Scientist: The target is a DUF1652 domain-containing protein from Pseudomonas: MPDTPATPAQHCTIDYLQDTLFGANPLSCECQARITQHGECVTLRILSPWPETLAKAHTLTIKAEGRTYHGVLLEAQASGADELVLAVERQPQRPGAIDH

The starting binder is an antibody Fv: VH: EVQLVQSGAEVKKPGESLKISCKGSGYIFTHHPLGWVRQMPGKGLEWMGIIHPRDSEIRYSPSFQGQVTISADKSITTAYLQWSSLKASDTAMYYCARRMLGITHAVFDLWGQGTLVTVSS VL: DIVMTQTPLSSPVTLGQPASISCRSSQSLLDDYGINALSWLQQRPGQPPRLLIYEASTRASGVPDRFSGSGAGTDFTLKISRVEAEDVGVYYCMQAFGEQITFGGGTKVEIK

The predicted pose of the binder on its target:
């Protein structure tokens, strides 16, 4: 079989809550990202451009090619100007669950 | 249980410094901003300021800017309210309050028991 | 900036009868998300404030259904359908529109 390509970038819609001093800002963006999953951890490698507020998200809902991932942002790391890496721990879709 | 526990009552003289505390337990401290509210004897409630323990971002009410210092130590899940030089007019009950998540504006869903500060000669 | 005017100042009520508390803001509290940035708090004698209602009409967890909030924009009402002895205290509205937080002056509810 010829080359197995690296994980291709996909079009994603990301709905997220930016937590601020005075309240949650519900936000949405569209981006290109490579998505990988290992257990309950989903990694998004987002290609430029991305909104500055995305790295400050608390919770995210990511829709890509008929799949939906819901979770809490564990870590956000910009790799230069070209890539934003988000580590997301998948959570049940129960908004308003007791915070731990 | 989920709670905010404040330090004990204080009796001070004008010109003295003071730092009172608010310890959160039973929840993830760094997820919730904490506000401070003053209640002068026999009076209503006044918002003083708010801090996010995750990054120590702070906003003061204009009436209290420069009058107090708000801080947090997330390693011991504790927020602080501090005066460098107390005045008799600082005599009041002081509450800390936790901001509810997932709401588009500030809602204080959990309150400490209050710290009475008395400043008199 | 945003002034909250609460009426009445005092509300003596007969046990088991309704009470109604009004709160008016100097400007609309309806935010860009269609949410009214208004909370109601109860302060029983000698106790800290307790959240009763948020977003104008949503009861907080553990709050009895005899408490209800209504209104929008600049006019808001808290109702207690049947006042009980434990409802004695001072009630405050709180606005949190934008980055400003202010309280109404309070309404004392007492049993006559």
């Amino acid at each position: 079989m010829p080359d197995t390509p690296a994980t291709p970038a996909q079009h994603c819609t990301i709905d997220y809550l930016q937590d601020t001093l005075f309240g949650a800002n519900p936000l949405s963006c569209e981006c290109q990202a490579r998505i990988t999953q290992h257990g309950e951890c989903v990694t998004l490698r987002i290609l430029s451009p991305w909104p500055e507020t995305l790295a400050k998200a608390h919770t995210l809902t990511i829709k890509a090619e008929g799949r939906t991932y819901h979770g809490v942002l564990l870590e956000a790391q910009a790799s230069g100007a070209d890539e934003l890496v988000l580590a997301v721990e998948r959570q049940p879709q129960r908004p308003g669950a007791i915070d731990h | 249980e989920v709670q905010l526990v404040q330090s004990g009552a204080e009796v001070k003289k004008p010109g003295e410094s003071l730092k009172i505390s608010c310890k959160g337990s039973g929840y993830i401290f760094t997820h919730h901003p904490l506000g401070w509210v003053r209640q002068m004897p026999g009076k209503g409630l006044e918002w003083m300021g708010i801090i996010h323990p995750r990054d120590s971002e702070i906003r003061y009410s204009p009436s209290f800017q420069g009058q107090v210092t708000i801080s947090a130590d997330k390693s011991i899940t504790t927020a602080y309210l501090q005066w460098s030089s107390l005045k008799a007019s600082d005599t009041a009950m002081y509450y800390c309050a936790r901001r509810m998540l997932g709401i588009t504006h500030a809602v204080f869903d959990l309150w400490g028991q209050g710290t009475l500060v008395t400043v008199s000669s | 900036d945003i002034v909250m005017t609460q009426t009445p100042l005092s509300s003596p009520v007969t046990l088991g009868q309704p009470a109604s508390i009004s709160c008016r803001s100097s400007q609309s509290l309806l935010d860009d998300y269609g949410i009214n940035a208004l909370s109601w708090l109860q302060q029983r004698p000698g106790q800290p404030p307790r959240l009763l209602i948020y977003e104008a009409s949503t009861r907080a967890s553990g709050v009895p259904d005899r408490f209800s909030g209504s209104g929008a924009g600049t006019d808001f009402t808290l109702k207690i359908s049947r006042v009980e002895a434990e409802d004695v205290g001072v009630y405050y509205c709180m606005q949190a529109f934008g980055e400003q937080i202010t309280f109404g002056g309070g309404t004392k509810v007492e049993i006559k």

Where does it sit?

Colleague: Mainly on the strand and loop residues from D19 to P26, including the hydrophobic pair L21 and F22. All structures and outcomes here are computed predictions, not measurements. H: and L: mark the antibody's heavy and light chains, and target residues have no prefix. Numbering is sequential along each chain.

Scientist: H:I28, in CDR-H1, grazes D99 near the target's C-terminus. Should H:I28E be considered a gain-of-binding variant?

Colleague: No, its predicted effect is neutral. The glutamate finds no steady partner, which may explain why, although L:Y33 gains a hydrogen bond to N25. The starting design remains the template, meaning the best so far.

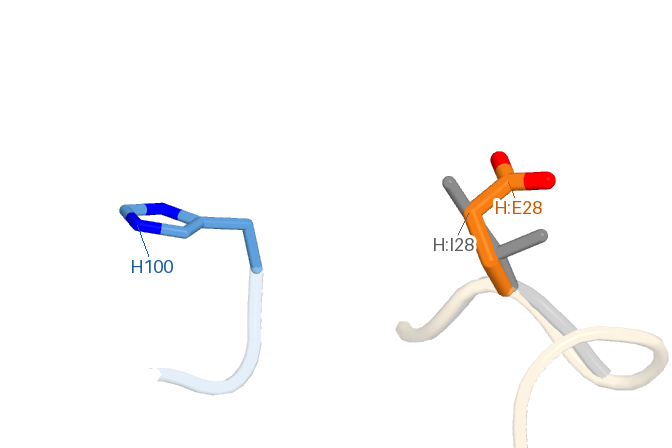
H:I28E near target H100, with the old side chain gray, the new one orange and the target blue. Each close-up shows one of several predicted models, with close polar atoms joined by dashes; the text goes by what most predictions agree on, which may be fewer bonds.

Scientist: H:H52 in CDR-H2 hydrogen-bonds to D19, and H:T104 in CDR-H3 rests against P26. Does H:H52N/H:T104F reduce predicted binding?

Colleague: Yes, it reduces it. Phenylalanine keeps the P26 contact, but asparagine only brushes D19 and L21. The lost hydrogen bond is a plausible cause, though the two substitutions aren't separated.

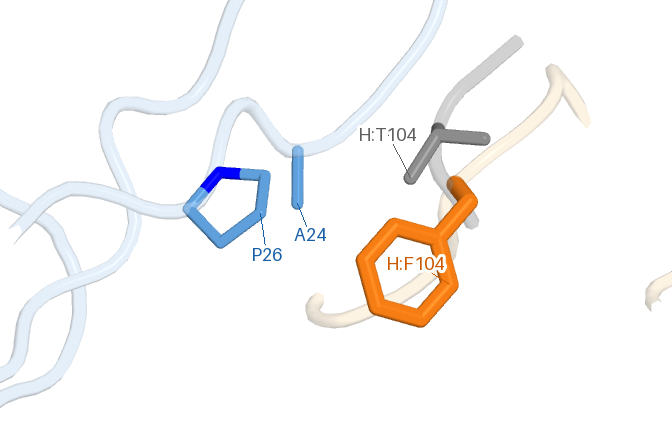
H:T104F with target A24 and P26.

Scientist: In CDR-H3, H:R99 forms a salt bridge with D19, hydrogen-bonds to the T20 and L21 backbone, and lies against F22 and G23, which H:H105 skims. True or false: H:R99Y/H:H105R would boost predicted affinity.

Colleague: False; modelled affinity goes down. Tyrosine contacts only L21, and the new arginine just grazes F22, G23 and N25. Losing the salt bridge and backbone bonds probably contributes.

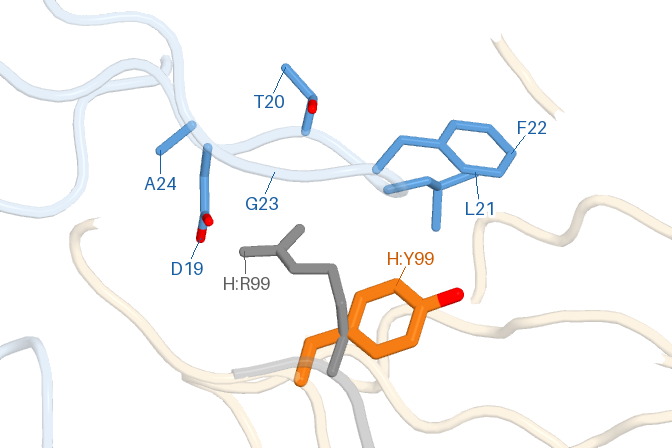
H:R99Y with target D19 through A24.

Scientist: H:I28Y/H:R99F replaces both the isoleucine grazing D99 and the arginine paired with D19. What's the verdict?

Colleague: Unfavorable: weaker predicted binding. Tyrosine has no lasting contact, and phenylalanine hardly reaches L21 and F22. An uncharged ring seems a poor substitute opposite D19, though either change could contribute.

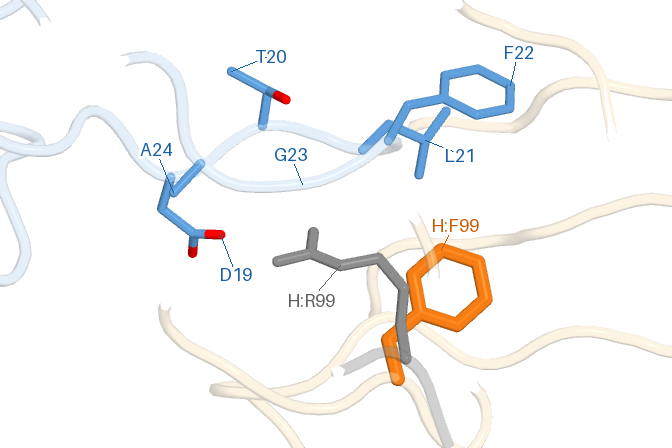
H:R99F with target D19 through A24.

Scientist: H:I50 in CDR-H2 sits against L21 and F22. Characterise the outcome of H:I50R.

Colleague: Severely impaired binding is predicted. No reliable pose emerges, so the new contacts are unknown. A long, charged side chain presumably fits badly against this hydrophobic pair.

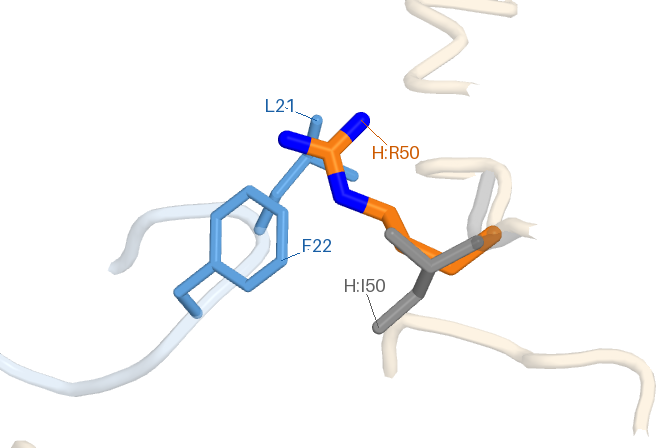
H:I50R laid onto the template's pose, with target L21 and F22.

Scientist: H:H105 skims F22 and G23, while H:A106 shares a backbone hydrogen bond with F22. If H:H105M/H:A106F were made, would binding suffer?

Colleague: No, it's expected to hold steady. Methionine brushes G23, and phenylalanine settles against L21 and F22. H:R99 loses its F22 packing and several backbone bonds rearrange, so gains and losses may cancel.

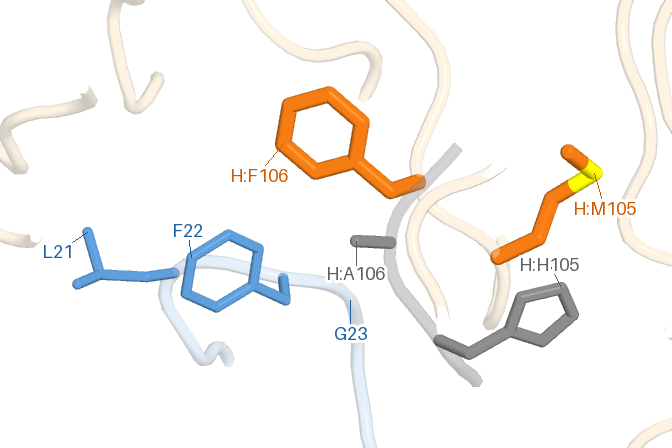
H:H105M/H:A106F with target L21, F22 and G23.

Scientist: H:G26 in CDR-H1 has no steady target contact. Does H:G26T count as a gain-of-binding variant?

Colleague: No, it's computed to be neutral. Threonine makes no steady contact either, probably lying too far away to matter.

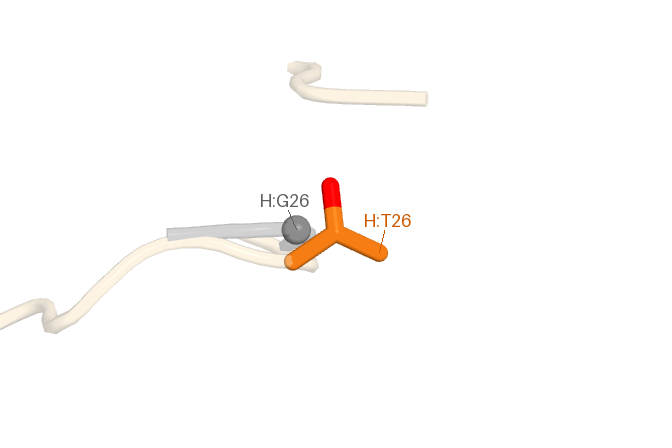
H:G26T, with no target residue close enough to draw.

Scientist: L:E99 in CDR-L3 leans on F22. Does L:E99D reduce predicted binding?

Colleague: No, it holds. The shorter aspartate still reaches F22, so either length apparently serves. The template is still the starting design.

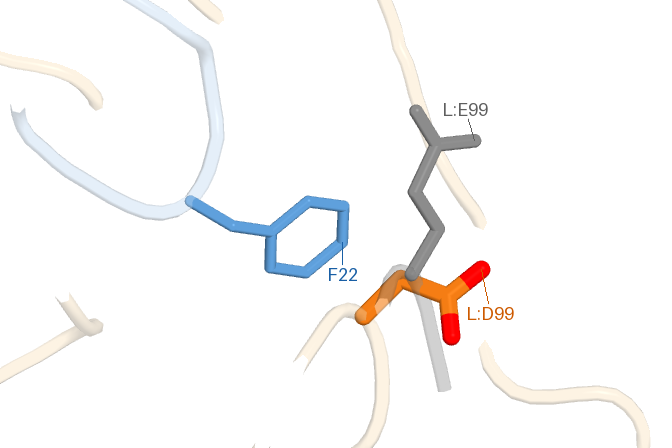
L:E99D with target F22.

Scientist: H:R99 holds D19 and the loop after it, and L:Y33 in CDR-L1 rests on P26. True or false: H:R99K/L:Y33L would boost predicted affinity.

Colleague: True, modelled affinity goes up, and both substitutions enter the template. Leucine lets go of P26. Lysine keeps the D19 salt bridge, lies along L21, F22 and G23, and hydrogen-bonds to the G23 backbone. H:H52 switches to D19's backbone, H:H31 bonds to L73's backbone, and H:I28 meets L74, while H:I103 and H:A106 lose backbone bonds. Lysine may allow better seating, but this variant alone can't assign credit.

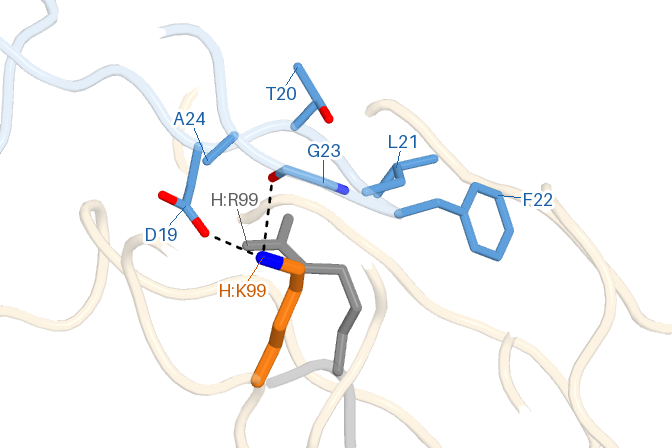
H:R99K with target D19 through A24.

Scientist: H:K99 now pairs with D19 and contacts L21 through G23. What's the verdict on H:K99R, keeping L:L33?

Colleague: Unfavorable: much weaker predicted binding. Arginine recovers its earlier contacts, salt bridge included, but the antibody's contacts with L73 and L74 disappear. This isolates lysine's advantage in this template. Charge alone seems insufficient; its compact amino group may fit better than arginine's broad guanidinium.

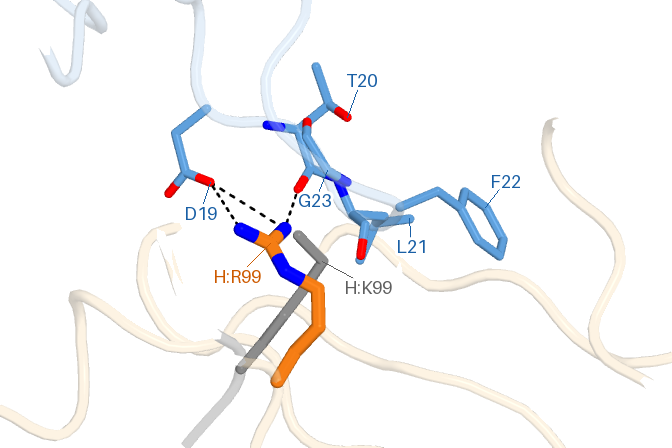
H:K99R with target D19 through G23.

Scientist: Characterise H:K99N, which replaces that same D19 partner with a neutral amide.

Colleague: Greatly impaired binding is predicted. Asparagine only skims L21, F22 and G23. H:I103 and H:A106 regain backbone bonds, but these apparently can't make up for the missing reach and charge.

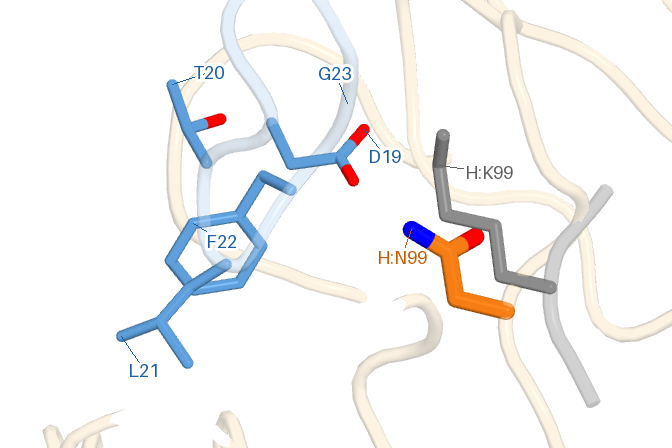
H:K99N with target D19 through G23.

Scientist: L:G98 in CDR-L3 grazes F22, while H:K99 bridges to D19. If H:K99R/L:G98Q were made, would binding suffer?

Colleague: Yes, predicted binding would suffer badly. Glutamine has no stable contact. Arginine keeps the salt bridge, but H:I28, H:H52 and H:L101 lose their packing against L74, T20 and D19, respectively. Arginine alone gives a large drop, so it's the likelier cause.

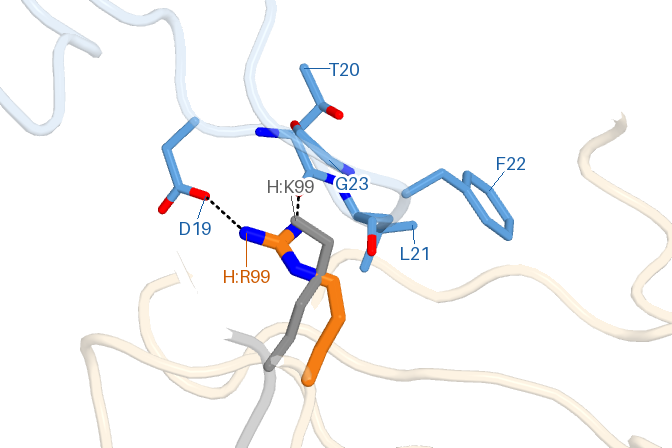
H:K99R in the double variant, with target D19 through G23.

Scientist: H:K99I puts a branched hydrophobic residue where lysine meets D19 and L21 through G23. Should it be considered a gain-of-binding variant?

Colleague: No, predicted binding falls sharply. Isoleucine merely brushes L21, and H:H52 loses its hold on D19 and T20. Hydrophobicity seemingly can't replace a flexible chain with a charged tip.

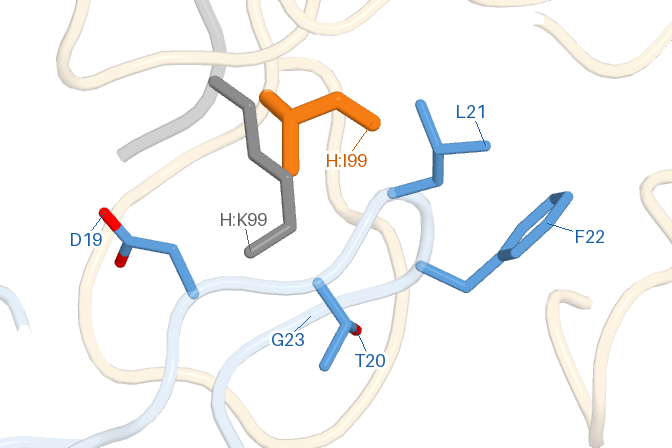
H:K99I with target D19 through G23.

Scientist: H:R59 in CDR-H2 lies against F22. Does H:R59M reduce predicted binding?

Colleague: No, it increases it, and the substitution joins the template. Methionine keeps the F22 contact, and H:H105 and H:A106 gain backbone hydrogen bonds to F22, though H:I28 leaves L74. A flexible, nonpolar side chain probably suits that ring without the cost of partly burying a charge.

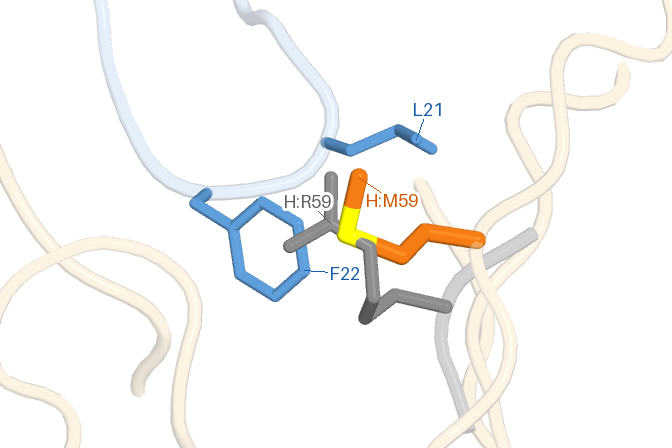
H:R59M with target L21 and F22.

Scientist: In this template, H:K99 still engages D19 and L21 through G23. True or false: H:K99P would boost predicted affinity.

Colleague: False; modelled affinity drops steeply. Proline makes no steady contact, and the pose shifts, with H:R54 forming a salt bridge to D19. Besides removing lysine's contacts, proline's rigid ring may distort CDR-H3.

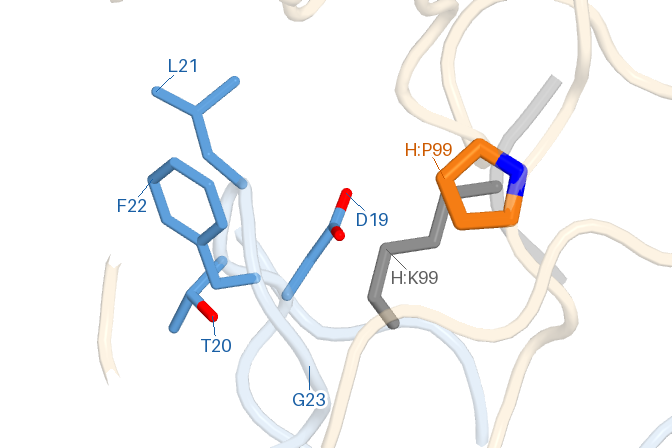
H:K99P with target D19 through G23.

Scientist: Which design comes out best overall?

Colleague: The one carrying H:R59M/H:R99K/L:Y33L. Its predicted binding is far better than the starting design's, with moderate confidence in the modelled interface. Its sequence is: VH: EVQLVQSGAEVKKPGESLKISCKGSGYIFTHHPLGWVRQMPGKGLEWMGIIHPRDSEIMYSPSFQGQVTISADKSITTAYLQWSSLKASDTAMYYCARKMLGITHAVFDLWGQGTLVTVSS VL: DIVMTQTPLSSPVTLGQPASISCRSSQSLLDDLGINALSWLQQRPGQPPRLLIYEASTRASGVPDRFSGSGAGTDFTLKISRVEAEDVGVYYCMQAFGEQITFGGGTKVEIK

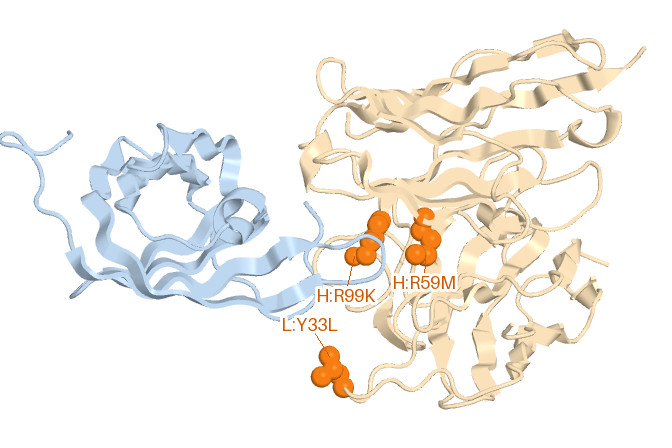
The final complex, with the target pale blue, the binder pale orange and the side chains of H:R59M/H:R99K/L:Y33L as orange spheres.

Scientist: So what does this target want from a binder?

Colleague: The predictions favor polar partners for D19 and a largely nonpolar surface around L21 and F22. H:K99 serves both, pairing its charge with D19 and laying its chain along the loop. H:H52 and the H:G102 backbone add hydrogen bonds to D19. H:P33, H:W47, H:I50 and H:M59 supply the hydrophobic surface, while the backbones of H:H105 and H:A106 hold F22's backbone. Further out, H:H31 meets H58 and L73, and H:R54 meets K56.

They disfavor arginine at heavy position 50, prefer methionine to arginine at 59, and reject every replacement tried for H:K99, even the equally charged arginine. Keeping H:H52 looks prudent, though that evidence comes from a double variant. The substitutions tried at H:G26, H:I28 and L:E99 on their own change little, and L:Y33L is carried along with no demonstrated benefit of its own.